User: The target is the co-chaperonin GroES, from the bacterial candidate phyla: MAQSEIRPLGNRVLVKPHDEEDTIAGGLLVPPSASDDKRPAIGEVLKLGIGKDKDGKPVVFQVKTGDTIYFKKYSPEEVEIDGEKFLILDADDILAVIK

The starting design is an 80-residue minibinder: SNNVEVEVEYDEYDESFIVDIEDDDHQPVIPISKDEVREMVKNGDLDKLEEYLDYIAKFIPAVDIERVYNKLKEEYEKLQ

Backbone model:
């Protein structure tokens, strides 16, 4: 339900984040530091953005719905609908796909 | 694999058909306006669709204009 209400636009993807590894066992947060906070985040691609680029050409993604991806940890915008968290992420911030 | 899947749905808010084309590596999602599809169906003018698919073929070489058009026409006719 909640994910069906979100359609990313342009060069963006909708991602369901995997549980936070930056939460230490017991719910404590690791304080950010530049080197420690560069580790990738992980999530699942739920939807691909709809659109064309500024030249009128289709946006072609290197990932597909259902892929598990690594992405830059602080790049996404968080969206919460009905208590469920989703991420909207620029596809350029995707670092790798797990095949 | 040269397996290509094509899905089309209508987005009433933008009055556009959303064309999702997928192979093993890529999945472009393209909006094509209701007016553009109407012109394809009425006049048989597929020049714009060919432009989109020629570009997409650089990434998904097996994409088939006839299959994409048939799906677009099918969805367009559901609105009529």
């Amino acid at each position: 339900m909640a994910q069906s209400e979100i359609r990313p636009l342009g060069n963006r993807v909708l991602v369901k984040p995997h549980d936070e590894e930056d939460t230490i066992a017991g719910g404590l947060l690791v304080p950010p530091s530049a080197s420690d906070d560069k580790r990738p985040a992980i999530g699942e691609v739920l939807k691909l953005g709809i659109g064309k680029d500024k030249d009128g050409k289709p946006v072609v993604f290197q990932v597909k719905t259902g892929d598990t991806i690594y992405f830059k940890k602080y790049s996404p915008e968080e969206v919460e609908i009905d208590g469920e968290k989703f991420l909207i992420l620029d596809a350029d911030d995707i670092l790798a796909v797990i095949k | 694999s040269n397996n290509v899947e094509v899905e089309v749905e209508y987005d009433e808010y933008d009055e556009s058909f959303i064309v999702d084309i997928e192979d093993d590596d890529h999945q472009p999602v393209i909006p094509i306006s209701k007016d553009e599809v109407r012109e394809m169906v009425k006049n048989g003018d597929l020049d714009k669709l060919e432009e989109y698919l020629d570009y997409i073929a650089k990434f998904i070489p097996a994409v088939d204009i006839e299959r994409v058009y048939n799906k677009l026409k099918e969805e367009y006719e559901k609105l009529q």

Where do they meet?

Reply: Mostly on the target's loops. The binder's third strand lies against target Leu48 and Ile50, its second helix covers target Pro58 and Val60, and its acidic side chains pair with target Arg7 and Lys64. All structures and binding outcomes here are computed, and none has been measured.

User: Each round mutates the best binder so far, the template. What about isoleucine in place of Gln27 and lysine in place of Glu36?

Reply: Gln27, in the third strand, touches target Leu48 and Lys64 and hydrogen-bonds to the backbone of Thr65; Glu36, in the first helix, grazes target Lys52. The pair is predicted to diminish binding. No reliable pose emerges, though losing glutamine's hydrogen bond may contribute.

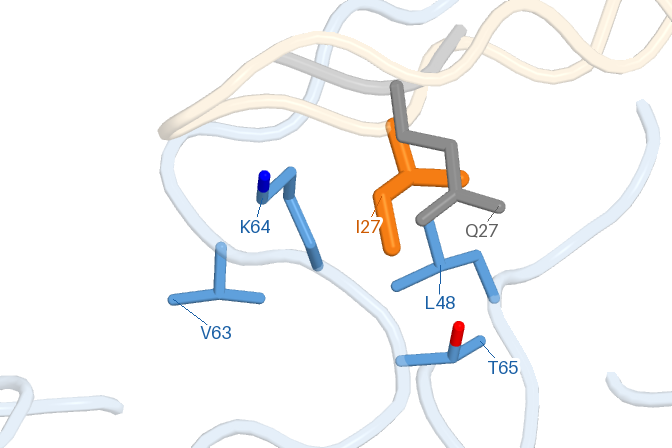
Isoleucine (orange) in place of Gln27 (gray), overlaid on the earlier pose, with target Leu48, Lys64 and Thr65 in blue. Throughout, dashed lines are the polar contacts of just the one model drawn; the text counts only contacts that most of the models share.

User: And tyrosine in place of Arg67?

Reply: Arg67, in the third helix, has no lasting target contact. Predicted binding is about the same. Tyrosine finds no steady partner either, which probably explains why.

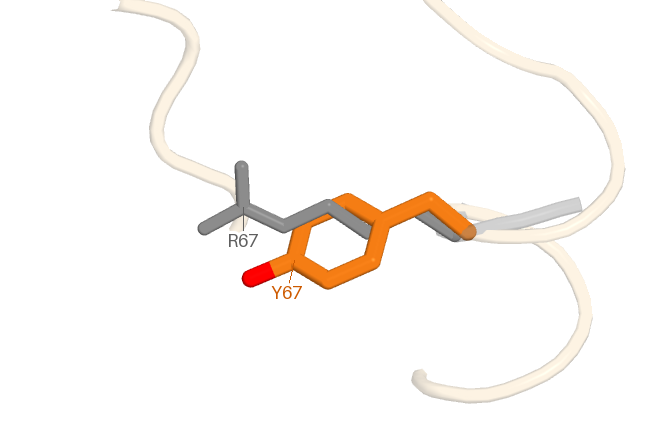
Tyrosine in place of Arg67, with no target residue nearby.

User: Serine in place of Ile56?

Reply: Ile56, in the second helix, rests against target Pro58. By the model, this variant is less likely to bind. Its placement is uncertain, but small, polar serine probably covers the proline ring poorly.

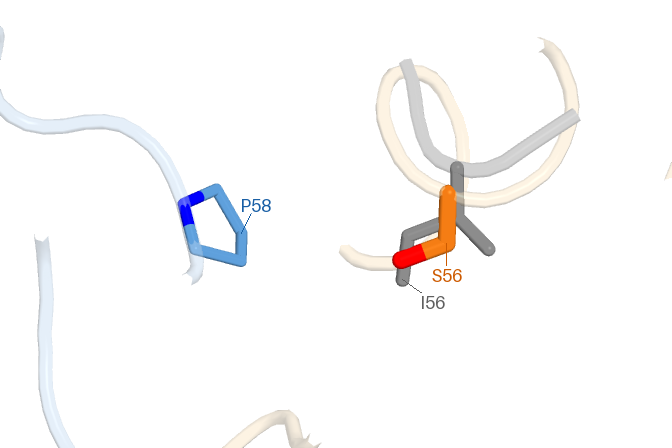
Serine in place of Ile56, near target Pro58.

User: Leucine in place of Val29, with tyrosine in place of Phe59?

Reply: Third-strand Val29 touches target Leu48 and Ile50 and shares a backbone hydrogen bond with Gly51; second-helix Phe59 meets target Val60. Together the mutations are predicted to boost binding, and this becomes the template. Both keep their packing partners, while the Gly51 bond disappears. Leucine may fill the hydrophobic patch better, but either mutation could be responsible.

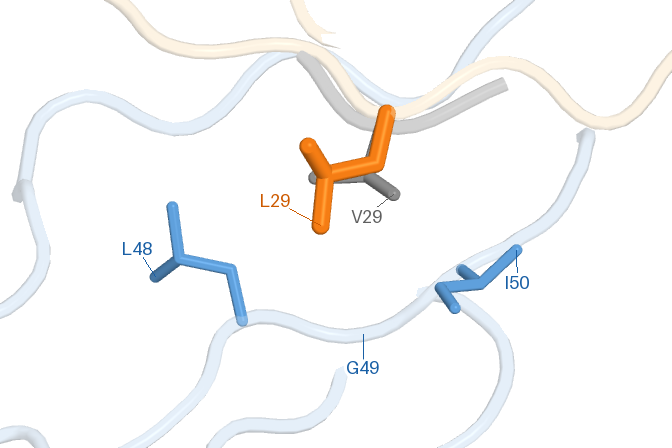
Leucine in place of Val29, near target Leu48 and Ile50.

User: What about tyrosine in place of Leu29 and threonine in place of Ile30?

Reply: Leu29 covers target Leu48 and Ile50, and its strand neighbour Ile30 touches target Pro58. The model rates this design far less likely to bind and cannot place it confidently. Added bulk and polarity may disrupt these hydrophobic contacts.

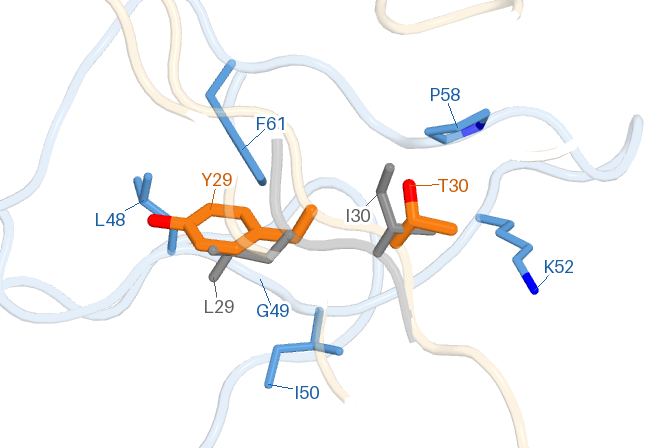
Tyrosine in place of Leu29 and threonine in place of Ile30, overlaid on the earlier pose near target Leu48, Ile50 and Pro58.

User: Phenylalanine in place of Pro31?

Reply: Third-strand Pro31 nestles against target Ile50, Gly51 and Lys52, its backbone hydrogen-bonding to that lysine. Binding is predicted to diminish, with no dependable pose. Compact proline may fit this loop better than a large aromatic ring.

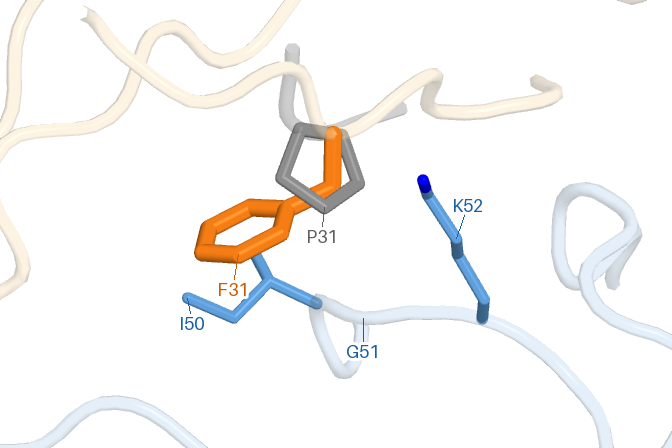
Phenylalanine in place of Pro31, near target Ile50, Gly51 and Lys52.

User: Arginine in place of Leu29, plus glycine in place of Tyr55?

Reply: Leu29 sits on target Leu48 and Ile50, and second-helix Tyr55 on target Lys57 and Pro58. Binding becomes less likely, by the model. The pose is unresolved; a charge on the hydrophobic patch or a flexible glycine in the helix could be to blame.

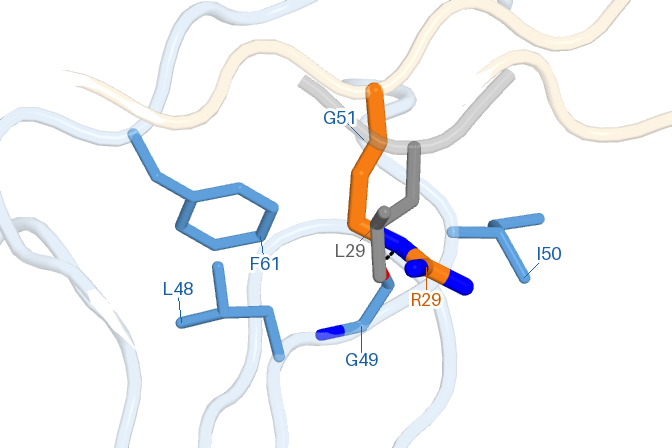
Arginine in place of Leu29, near target Leu48, Ile50 and Phe61.

User: Asparagine in place of Asp11 and arginine in place of Tyr55?

Reply: First-strand Asp11 forms a salt bridge with target Arg7, while Tyr55 leans on target Lys57 and Pro58. These mutations are predicted to diminish binding. New contacts are uncertain, but removing the bridge's negative charge and putting a positive one near Lys57 could each hurt.

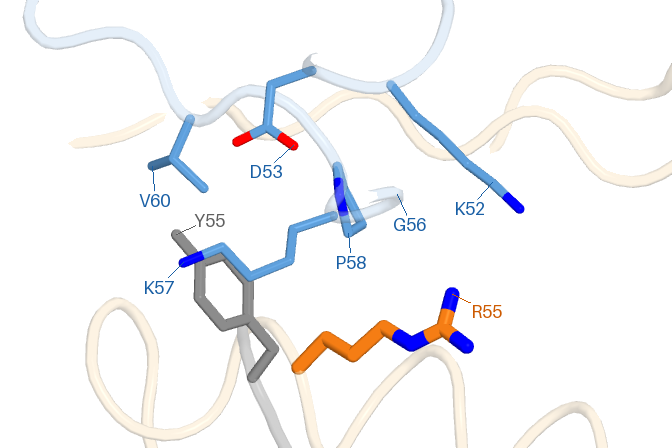
Arginine in place of Tyr55, near target Lys52, Lys57 and Pro58.

User: How about isoleucine in place of Glu22 and arginine in place of Gln27?

Reply: Second-strand Glu22 lies against target Lys64 in a salt bridge, and Gln27 touches target Leu48. Predicted binding diminishes sharply, leaving no reliable pose. Lys64 loses its acidic partner and may also repel the arginine.

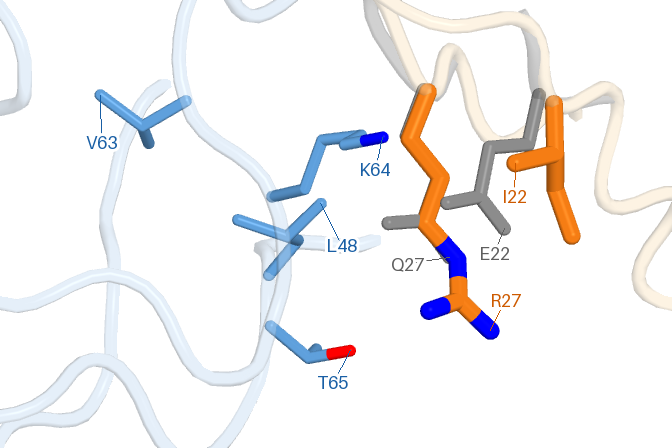
Isoleucine in place of Glu22 and arginine in place of Gln27, overlaid on the earlier pose near target Leu48 and Lys64.

User: Aspartate in place of Tyr55, alone?

Reply: Tyr55 covers target Lys57 and Pro58. The variant is less likely to bind, by the model, and its position is unclear. A charge complementary to lysine apparently cannot replace the ring's packing.

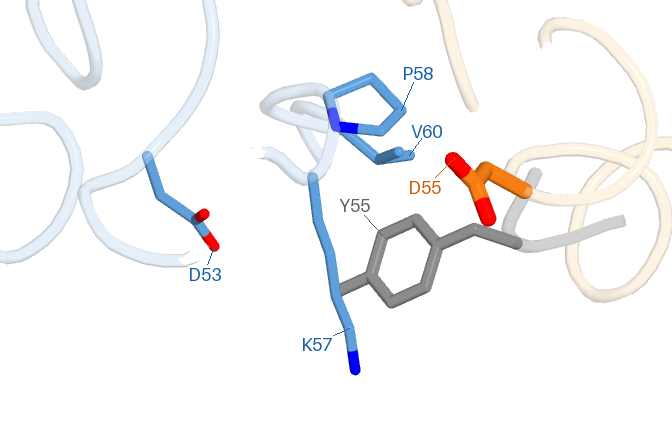
Aspartate in place of Tyr55, near target Asp53, Lys57 and Pro58.

User: Phenylalanine in place of Leu29, with valine in place of Ile30?

Reply: Leu29 contacts target Leu48 and Ile50; Ile30 contacts target Pro58. This pair is predicted to diminish binding greatly. No convincing pose results, but phenylalanine may fit awkwardly or valine may fall short of the proline.

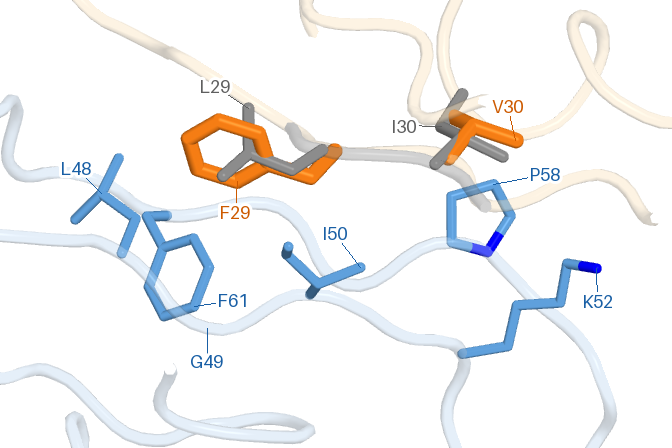
Phenylalanine in place of Leu29 and valine in place of Ile30, overlaid on the earlier pose near target Leu48, Ile50 and Pro58.

User: Glutamate in place of Asp24?

Reply: This loop residue hydrogen-bonds to target Lys64 through its backbone. Modelled binding is essentially unchanged, so the template stays. Glutamate keeps the bond, which presumably depends little on side-chain length.

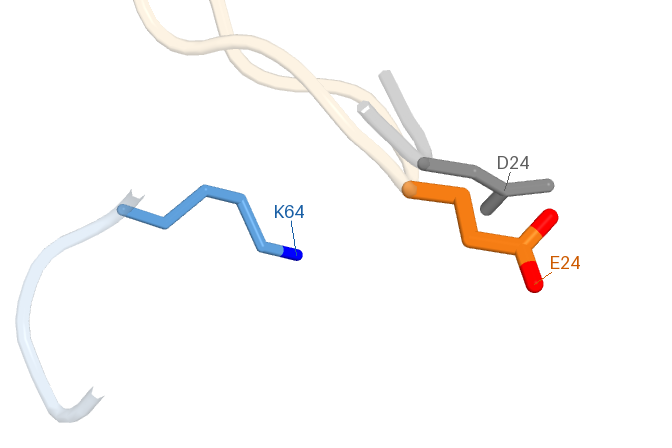
Glutamate in place of Asp24, near target Lys64.

User: Valine in place of Ile18 and leucine in place of Ile30?

Reply: Second-strand Ile18 touches target Ile50, and Ile30 touches target Pro58. The model finds this design more likely to bind, making it the template. Both contacts persist and Leu30 also reaches target Lys52, although binder Tyr52 loses its hydrogen bond to that lysine. The extra packing may help, but neither mutation is tested alone.

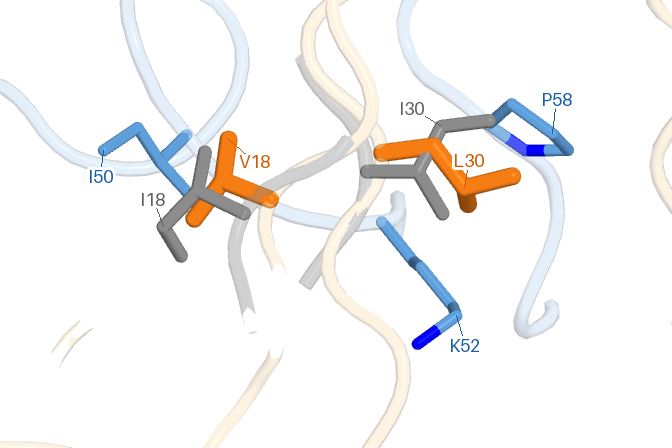
Valine in place of Ile18 and leucine in place of Ile30, near target Ile50, Lys52 and Pro58.

User: Asparagine in place of Asp25, with arginine in place of Tyr55?

Reply: Loop residue Asp25 only brushes target Phe61, Gln62 and Val63; Tyr55 lies on target Lys57 and Pro58. By the model, binding is far less likely. The pose is uncertain; arginine beside Lys57 is again a suspect, though asparagine may contribute.

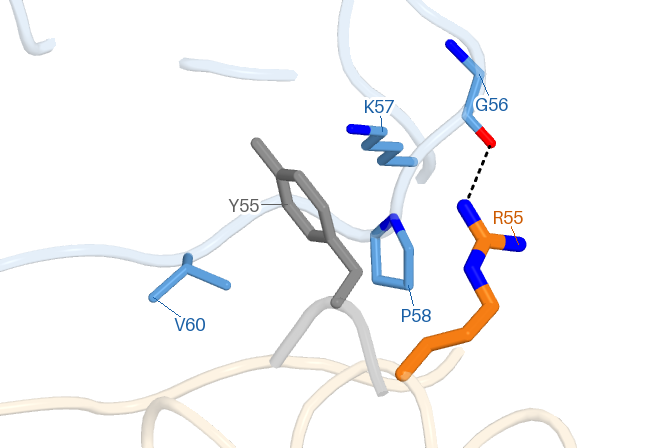
Arginine in place of Tyr55, near target Lys57, Pro58 and Val60.

User: Threonine in place of Pro28?

Reply: Third-strand Pro28 rests on target Val60. This mutation is predicted to boost binding greatly and joins the template. Threonine keeps that contact and hydrogen-bonds to the backbone of target Val59, while binder Glu51 gains a salt bridge with target Lys57. Proline cannot donate hydrogen bonds, so gaining that ability probably helps.

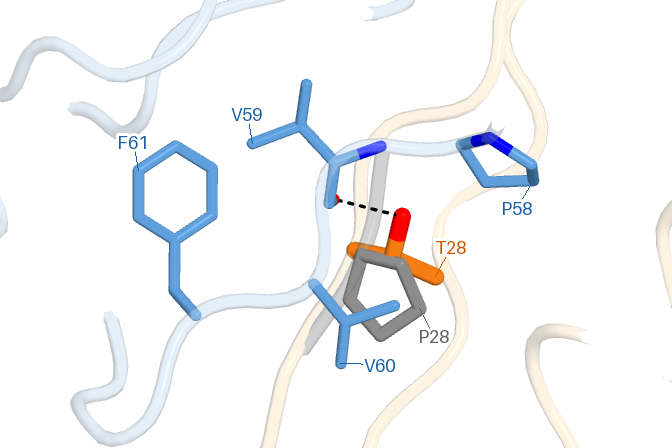
Threonine in place of Pro28, near target Val59 and Val60.

User: Serine in place of Asp23 and leucine in place of Tyr55?

Reply: Loop residue Asp23 makes a backbone hydrogen bond to target Lys64, and Tyr55 spans target Lys57 and Pro58. Predicted binding diminishes. Serine keeps the bond, but leucine touches only Pro58. Binder Leu30 and Pro31 lose interactions with target Lys52, and binder Glu51 loses its bridge, perhaps outweighing new contacts with target Gly51 and Val60.

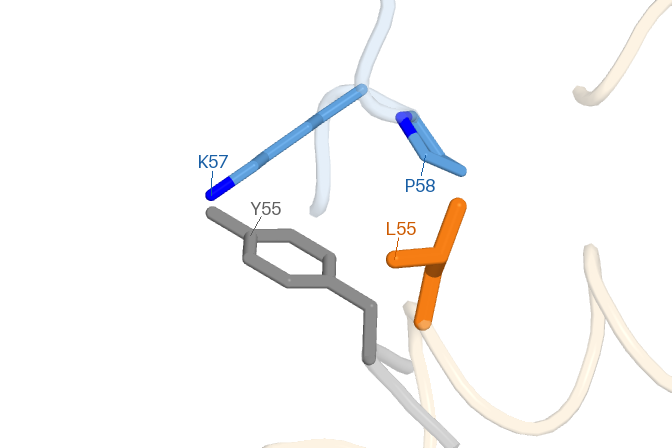
Leucine in place of Tyr55, near target Lys57 and Pro58.

User: Phenylalanine in place of Leu29 and valine in place of Tyr55?

Reply: Leu29 meets target Leu48 and Ile50; Tyr55 meets target Lys57 and Pro58. The model judges binding less likely. Phenylalanine keeps both partners and restores the backbone bond to target Gly51, but valine misses Lys57. Binder Glu51 also loses its bridge, and binder Tyr13 its contact with target Arg7, which may explain the decline.

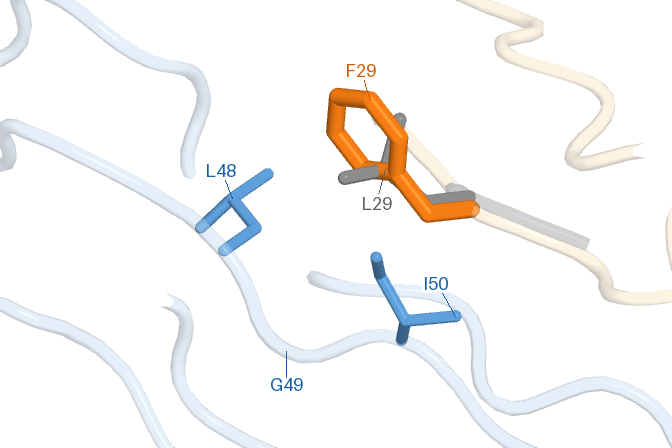
Phenylalanine in place of Leu29, near target Leu48 and Ile50.

User: Glutamine in place of Asp24, with aspartate in place of Leu29?

Reply: Asp24's backbone now bonds to target Lys64 and Lys99, while Leu29 covers target Leu48 and Ile50. The combination is predicted to diminish binding. Glutamine keeps only the Lys64 bond, aspartate merely skims the patch, and binder Tyr13 leaves target Arg7. Lost hydrophobic packing is a plausible cause.

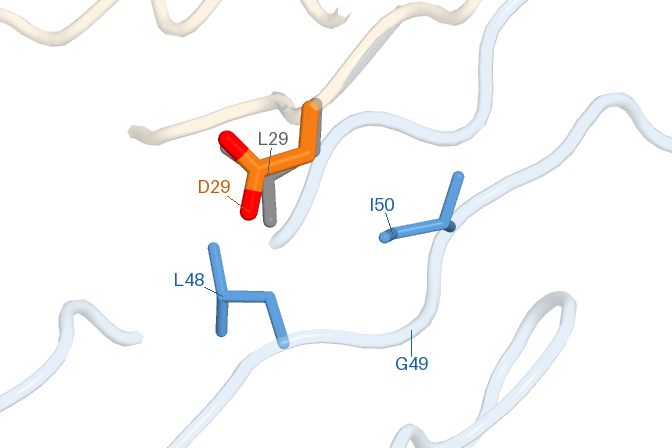
Aspartate in place of Leu29, near target Leu48 and Ile50.

User: Which design comes out best?

Reply: The template carrying Val18, Thr28, Leu29, Leu30 and Tyr59, which by the model is far more likely to bind than the start: SNNVEVEVEYDEYDESFVVDIEDDDHQTLLPISKDEVREMVKNGDLDKLEEYLDYIAKYIPAVDIERVYNKLKEEYEKLQ

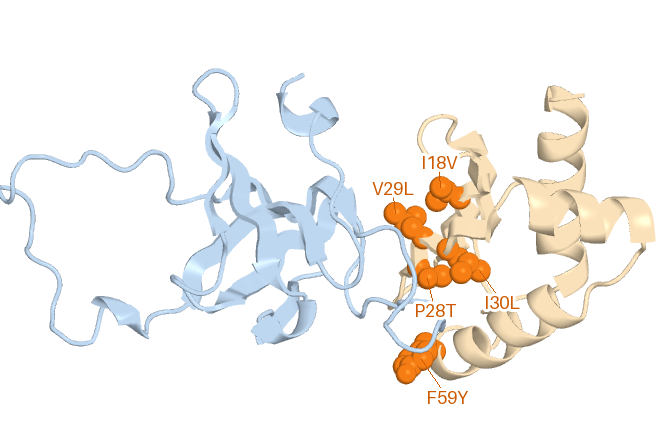
The final complex, with the target pale blue, the binder pale orange and the changed side chains as orange spheres.

User: What does this target want from a binder?

Reply: The predictions favor a third strand combining hydrogen bonds with aliphatic packing: Gln27 and Thr28 bonding to the target's backbone, Leu29 on target Leu48 and Ile50, Leu30 on target Lys52 and Pro58, and compact Pro31 against target Gly51. In the second helix, they favor aromatic Tyr55 across target Lys57 and Pro58, with hydrophobic Ile56 alongside and Tyr59 on target Val60. Acidic binder residues complete the modelled interface: Asp11 and Asp14 pair with target Arg7, Glu22 with target Lys64, and Glu51 with target Lys57.

Single mutations argue against serine at binder position 56, phenylalanine at 31 and aspartate at 55. Less certainly, since the evidence comes from paired mutations, the predictions disfavor charged or aromatic residues at 29, other nonaromatic residues at 55, and removing the acids that form salt bridges.